# Minibinder variants against ribonuclease VapC

The target is ribonuclease VapC from Sphingomonas.

Target sequence: MICSATGRTDVPVIAVDTNVLIRLIVGDDPDQVAVALDLAARDVFYVSFTVLEEVEWVLRSRFGYGRDQIVTALRALPDLLSLRYEDDDDARWAIERYALSGELADYLHIASARAAGRFATFERRLTRRAGPDAPVPVETLG

Starting binder sequence: LTIEKVLGIFAFQLKLKMHDTTDPEVRREAVDTIEAILTLFLDRSGAPEEDRRIAREFVARARAA

All structures and binding outcomes here are computed predictions, and none comes from an experiment.

## Variant 1: p.Asp20Thr

With p.Asp20Thr installed, the binder is predicted to bind about as well as before. This binder loop position only grazes target Gln69, whether it holds aspartate or threonine, so its negative charge appears dispensable. The starting design remains the parent sequence, the best design so far and the one that receives the next mutation.

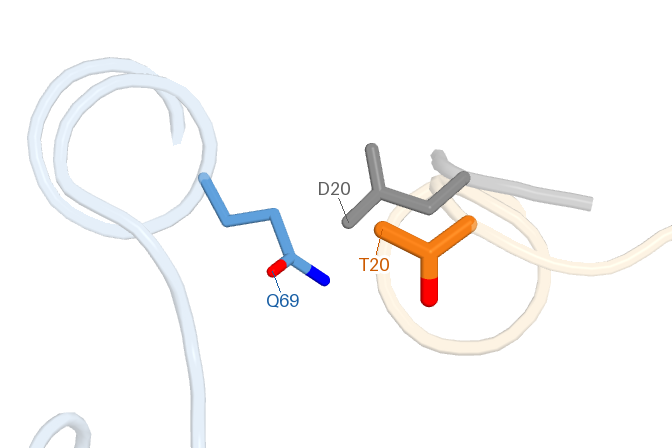
The p.Asp20Thr site beside target Gln69, with the old side chain in gray, the new one in orange and the target in blue. Dashes in these pictures mark polar contacts in a single prediction; the text counts only contacts that most of the models share.

## Variant 2: p.Ile9Asn

The mutation here is p.Ile9Asn, and predicted binding worsens sharply. In the binder's first helix, Ile9 lies at the edge of contact with target Leu24, Leu37, Leu80 and Leu81. The variant cannot be placed reliably on the target, so its contacts are unknown. A polar amide probably suits this leucine cluster poorly, and Ile9 stays.

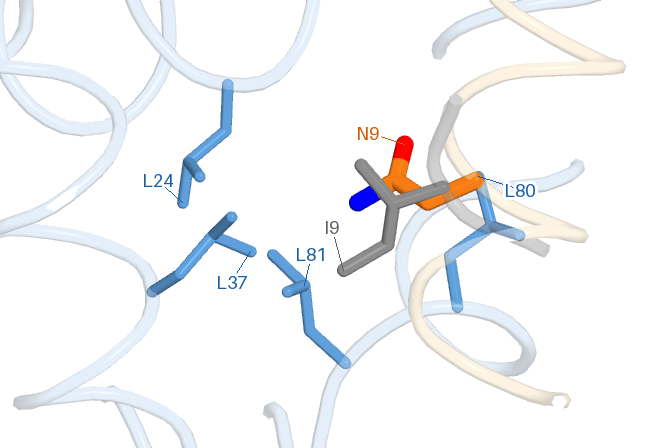
The p.Ile9Asn site with target Leu24, Leu37, Leu80 and Leu81.

## Variant 3: p.Gln13Ser

Compared with the parent sequence, p.Gln13Ser is judged equivalent in modelled binding. Binder Gln13, in the first helix, hydrogen-bonds to the backbone of target Leu24 and rests against Ile25 and Val26. Serine bonds to the backbone of target Ile25 instead, suggesting that a smaller polar group can serve here. The mutation is not carried forward.

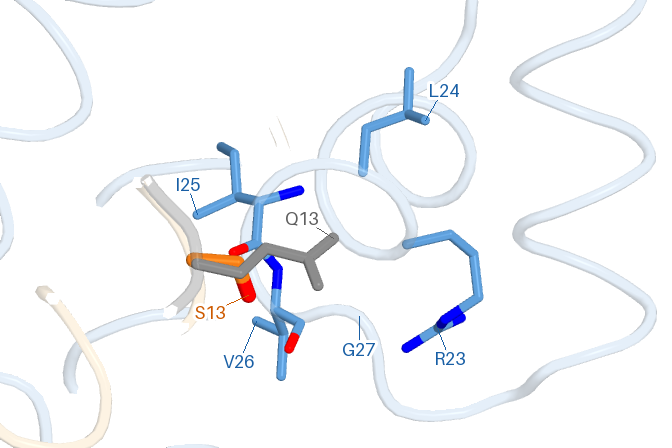
The p.Gln13Ser site along target residues Arg23 to Gly27.

## Variant 4: p.Leu16Trp

The predicted change in binding for p.Leu16Trp is a decrease. Binder Leu16, in the first helix, lies against target Gln69, Thr72 and Ala73, and its backbone hydrogen-bonds to Gln69. Tryptophan reaches target Ile25 and bonds to Tyr65, but gives up Thr72 and the Gln69 bond. Binder Phe12, Gln13 and Ile37 also lose contacts, so the large ring may disturb the wider fit. Leu16 stays.

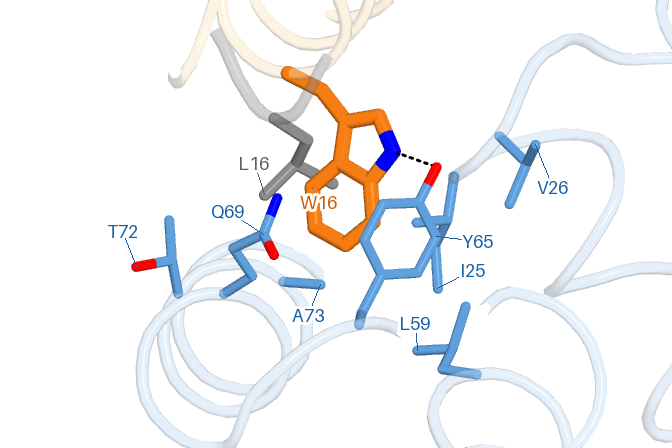
The p.Leu16Trp site among target residues including Ile25, Tyr65, Gln69, Thr72 and Ala73.

## Variant 5: p.Gln13Trp

With p.Gln13Trp installed, the design is expected to be a far inferior binder. The hydrogen bond to target Leu24 gives way to bonds with the backbone of Ile25 and Val26, and the ring covers Val26 and Gly27. Meanwhile, binder Leu16 loses its bond to target Gln69. The added bulk seems to cost more than the new bonds return, and the variant is dropped.

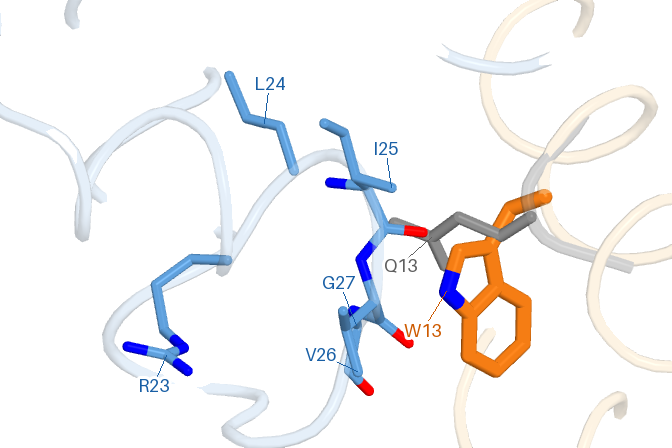
The p.Gln13Trp site with target Arg23, Leu24, Ile25, Val26 and Gly27.

## Variant 6: p.Gln13Leu

This variant carries p.Gln13Leu, and computed binding worsens. Leucine keeps the contact with target Ile25 but loses Val26 and the hydrogen bond to Leu24. Because it is close to glutamine in size, a plausible cause is that a purely nonpolar group sits poorly beside the target's polar backbone. The parent sequence keeps Gln13.

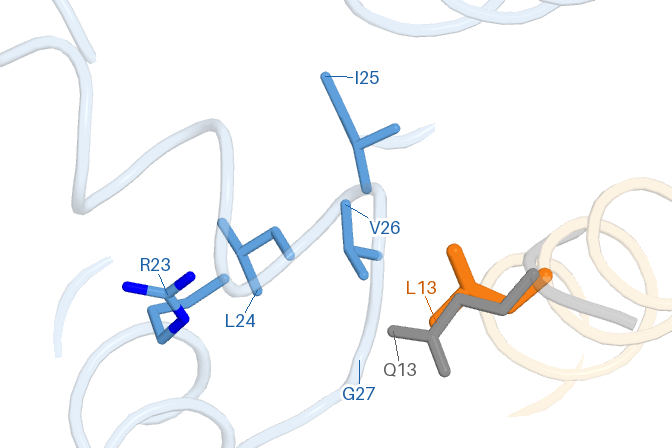
The p.Gln13Leu site facing the target segment from Arg23 to Gly27.

## Variant 7: p.Arg44Leu

Against the parent sequence, p.Arg44Leu is judged worse in predicted binding. Arg44, in the binder's second helix, only brushes target Ala34, Val35 and Asp38, whereas leucine settles against Val35 and Asp38. The closer packing may fail to make up for removing a positive charge near the acidic Asp38. Arg44 is retained.

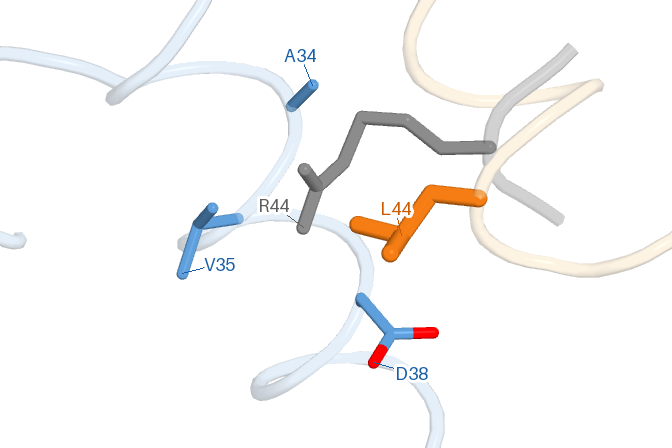
The p.Arg44Leu site with target Ala34, Val35 and Asp38.

## Variant 8: p.Leu1Val

For p.Leu1Val, the computed change in binding is negligible. Leu1, in the loop at the binder's N terminus, contacts target Ala40 and Ala41, while the shorter valine reaches only Ala41. The Ala40 contact therefore seems to contribute little. The parent sequence is unchanged.

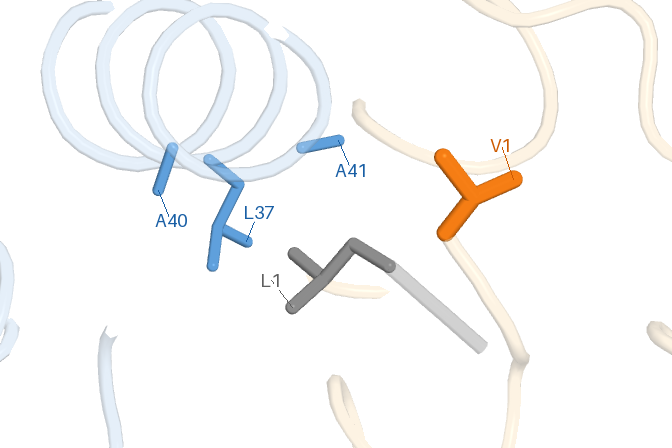
The p.Leu1Val site with target Leu37, Ala40 and Ala41.

## Variant 9: p.Leu40Lys

With p.Leu40Lys in place, the design is predicted to be an equivalent binder. Leu40, in the binder's second helix, lies against target Pro30 and Asp31. Lysine preserves both contacts and adds a salt bridge to Asp31. The cost of drawing those charges away from water may offset their attraction. Leu40 stays.

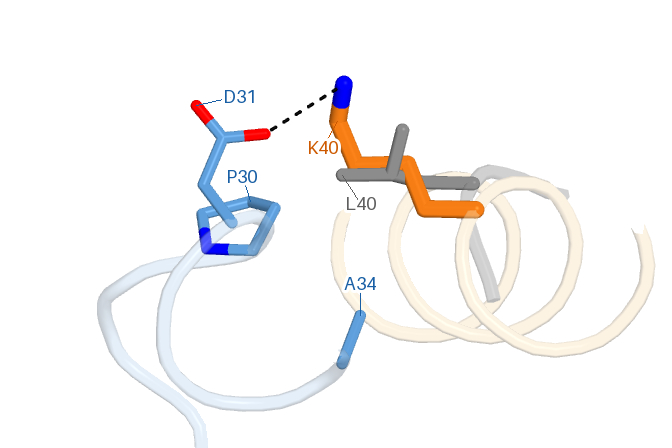
The p.Leu40Lys site with target Pro30, Asp31 and Ala34.

## Variant 10: p.Gln13Tyr/p.Leu16Asn

The mutations here are p.Gln13Tyr/p.Leu16Asn, and predicted binding falls steeply. In the parent sequence, these first-helix positions engage target Leu24 to Val26 and target Gln69, Thr72 and Ala73, respectively. The variant yields no trustworthy arrangement of the complex. Added bulk at position 13, lost hydrophobicity at position 16, or both could be responsible. Neither mutation is kept.

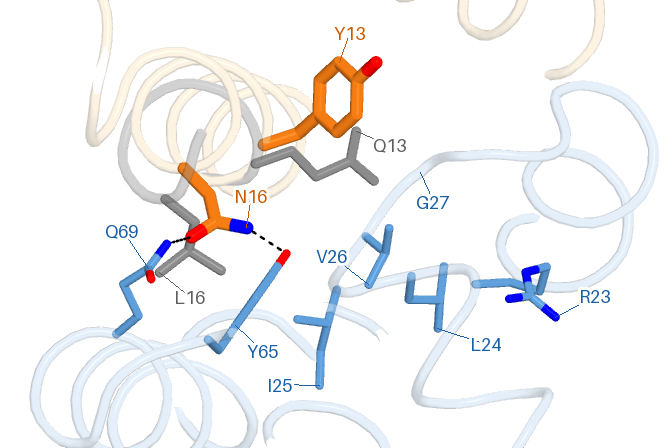
The p.Gln13Tyr/p.Leu16Asn sites with target Arg23 to Gly27, Tyr65 and Gln69.

## Variant 11: p.Phe10Tyr

Set beside the parent sequence, p.Phe10Tyr is judged far worse in modelled binding. Phe10, in the binder's first helix, contacts target Val33 and Leu37, and tyrosine retains only Leu37. That small difference hardly explains so large a drop. The added hydroxyl may be difficult to accommodate in these nonpolar surroundings. The mutation is discarded.

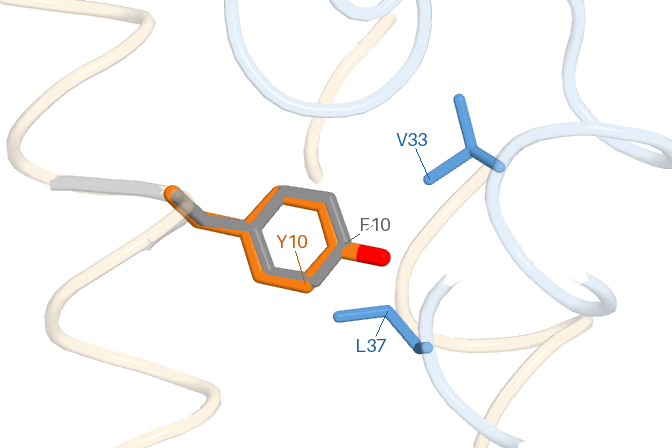
The p.Phe10Tyr site with target Val33 and Leu37.

## Variant 12: p.Leu16Pro

The expected change in binding for p.Leu16Pro is a large decrease. No dependable placement emerges, so the fate of leucine's contacts with target Gln69, Thr72 and Ala73 cannot be followed. Proline lacks both leucine's reach and a backbone amide hydrogen, and it probably distorts the binder's first helix. Leu16 is kept.

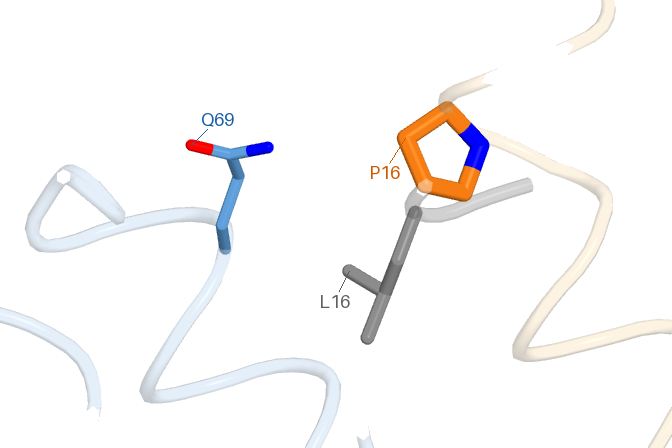
The p.Leu16Pro site near target Gln69, with the old binder laid onto the new pose.

## Variant 13: p.Leu1Trp

With p.Leu1Trp installed, the binder is expected to match the parent sequence. Like valine, tryptophan keeps target Ala41 and loses Ala40. Similar outcomes for a small and a large side chain suggest that the binder's terminus is tolerant of size. The mutation is not adopted.

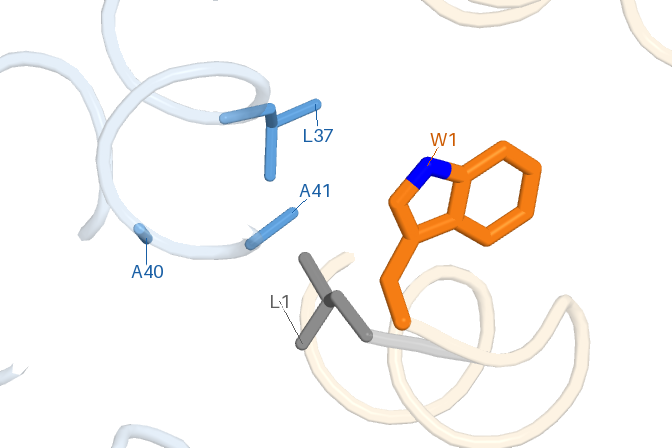
The p.Leu1Trp site beside target Leu37, Ala40 and Ala41.

## Variant 14: p.Ile9Leu/p.Ser45Val

This variant combines p.Ile9Leu/p.Ser45Val, and predicted binding improves. Where binder Ile9 only skims the leucine cluster, Leu9 presses against target Leu37 and Leu80, perhaps because it branches farther from the backbone. In the binder's second helix, Ser45 has no consistent target contact, while Val45 meets target Asp38.

Elsewhere, binder Ile3 and Phe41 pick up target Ile2, and binder Lys17 bonds to the backbone of target Gly27. Binder Gln13 and Leu16 lose their packing with target Val26 and Ala73, respectively. Neither mutation is tested alone, so the credit cannot be divided. Both enter the new parent sequence.

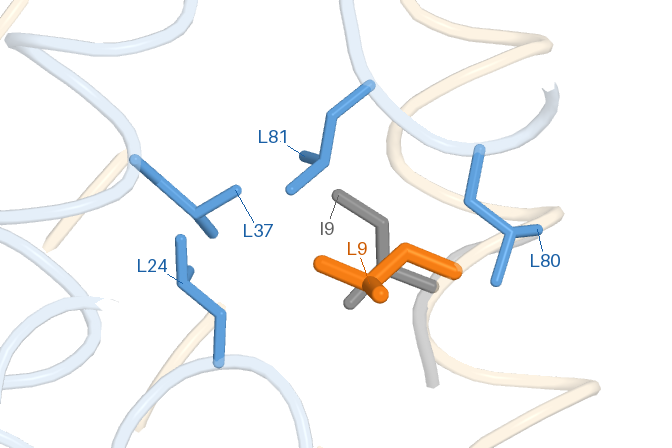
The p.Ile9Leu site with target Leu24, Leu37, Leu80 and Leu81.

## Variant 15: p.Gln13Glu

Compared with the updated parent sequence, p.Gln13Glu is judged equivalent in computed binding. Glutamate loses the hydrogen bond to the backbone of target Leu24 and rests on Ile25. Leucine makes a similar exchange in the earlier background and fares worse, which suggests that polarity matters more than this particular bond. Gln13 stays.

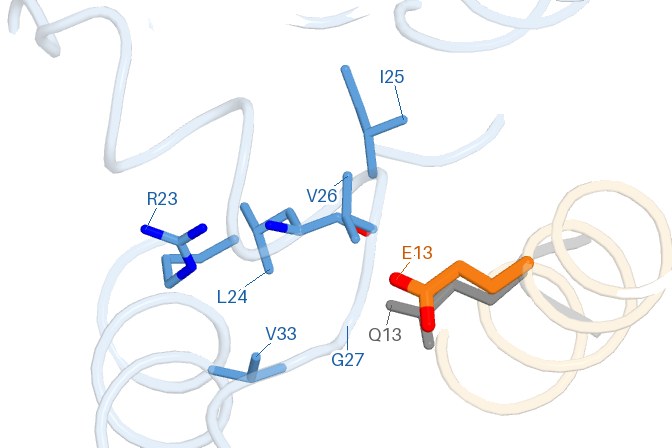
The p.Gln13Glu site with target Arg23 to Gly27 and Val33.

## Variant 16: p.Phe10Met

For p.Phe10Met, the predicted change in binding is an increase. Binder Phe10 now packs only against target Leu37, and methionine scarcely reaches it, so direct contact does not explain the gain. A slimmer, flexible side chain may let its neighbors settle: binder Leu9 gains target Leu24 and binder Gln13 regains target Val26, although some packing with target Ile2 and Gln69 is lost. Met10 joins the parent sequence.

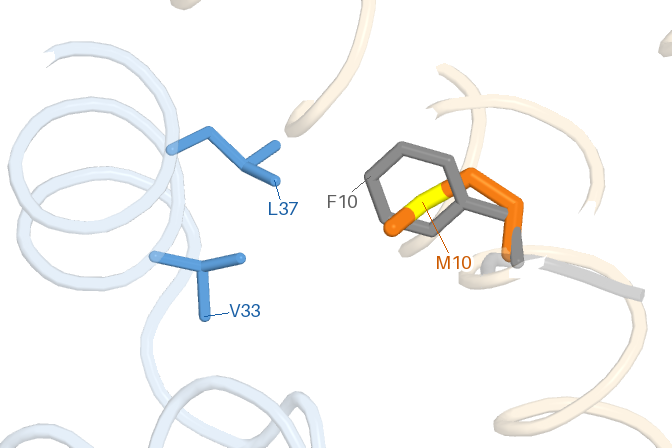
The p.Phe10Met site beside target Val33 and Leu37.

## Variant 17: p.Phe12Leu

With p.Phe12Leu installed, the design is predicted to be a superior binder. At this first-helix position, phenylalanine and leucine both contact target Thr72, Ala73, Ala76 and Leu80. The differences appear nearby, where binder Lys5 gains target Leu80, binder Lys15 gains target Thr72, and binder Leu16 gains target Tyr65. The smaller side chain may allow the helix to lie closer while covering the same patch. The mutation is carried forward.

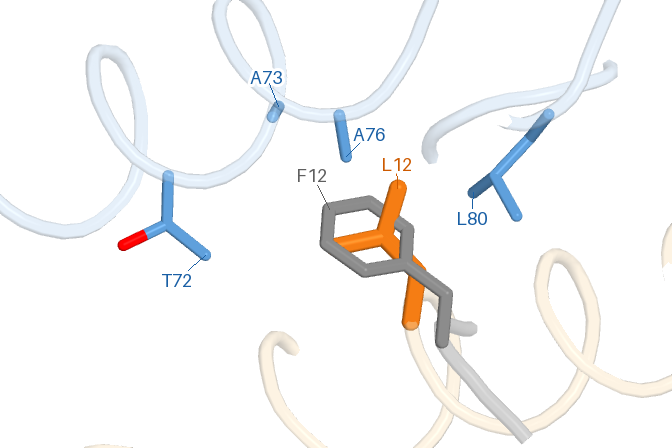
The p.Phe12Leu site with target Thr72, Ala73, Ala76 and Leu80.

## Combined sequence: p.Ile9Leu/p.Phe10Met/p.Phe12Leu/p.Ser45Val

Variant 17, carrying these four mutations, is the best design overall. Its predicted binding is far better than that of the starting design, and its interface is modelled with confidence.

Final binder sequence: LTIEKVLGLMALQLKLKMHDTTDPEVRREAVDTIEAILTLFLDRVGAPEEDRRIAREFVARARAA

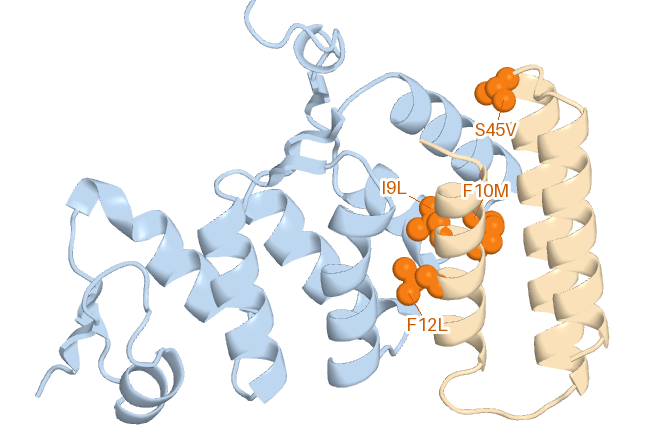
The whole final complex, with the target in pale blue, the binder in pale orange and the side chains that differ from the start as orange spheres.

## What VapC wants from a binder

The predictions favor medium-sized hydrophobic side chains along the binder's first helix. Binder Leu9 meets target Leu24 and Leu80, binder Leu12 covers target Thr72, Ala73, Ala76 and Leu80, and binder Leu16 lies against target Tyr65, Gln69 and Thr72. Methionine at position 10 and leucine at position 12 are each preferred to phenylalanine, apparently because they help neighboring residues fit.

Beside the target backbone from Leu24 to Gly27, the predictions favor a small or medium polar residue at binder position 13, where glutamine, serine and glutamate all serve. Binder Lys17 adds hydrogen bonds to this same stretch in the final model.

On the second helix, binder Ile37, Leu40 and Phe41 cover the target surface from Pro30 to Asp38. Of these, only position 40 is varied, and it also accepts lysine. Arginine is favored over leucine at binder position 44 and forms a salt bridge with target Asp38 in the final model. Binder Val45 touches the same aspartate, although its benefit is seen only together with Leu9. Position 1 accepts hydrophobic residues of varied size.

The predictions argue against asparagine at binder position 9, tyrosine at 10, tryptophan or leucine at 13, and tryptophan or proline at 16. They favor side chains whose size and polarity suit the site, since an added hydrogen bond, salt bridge or packing contact does not by itself ensure better predicted binding.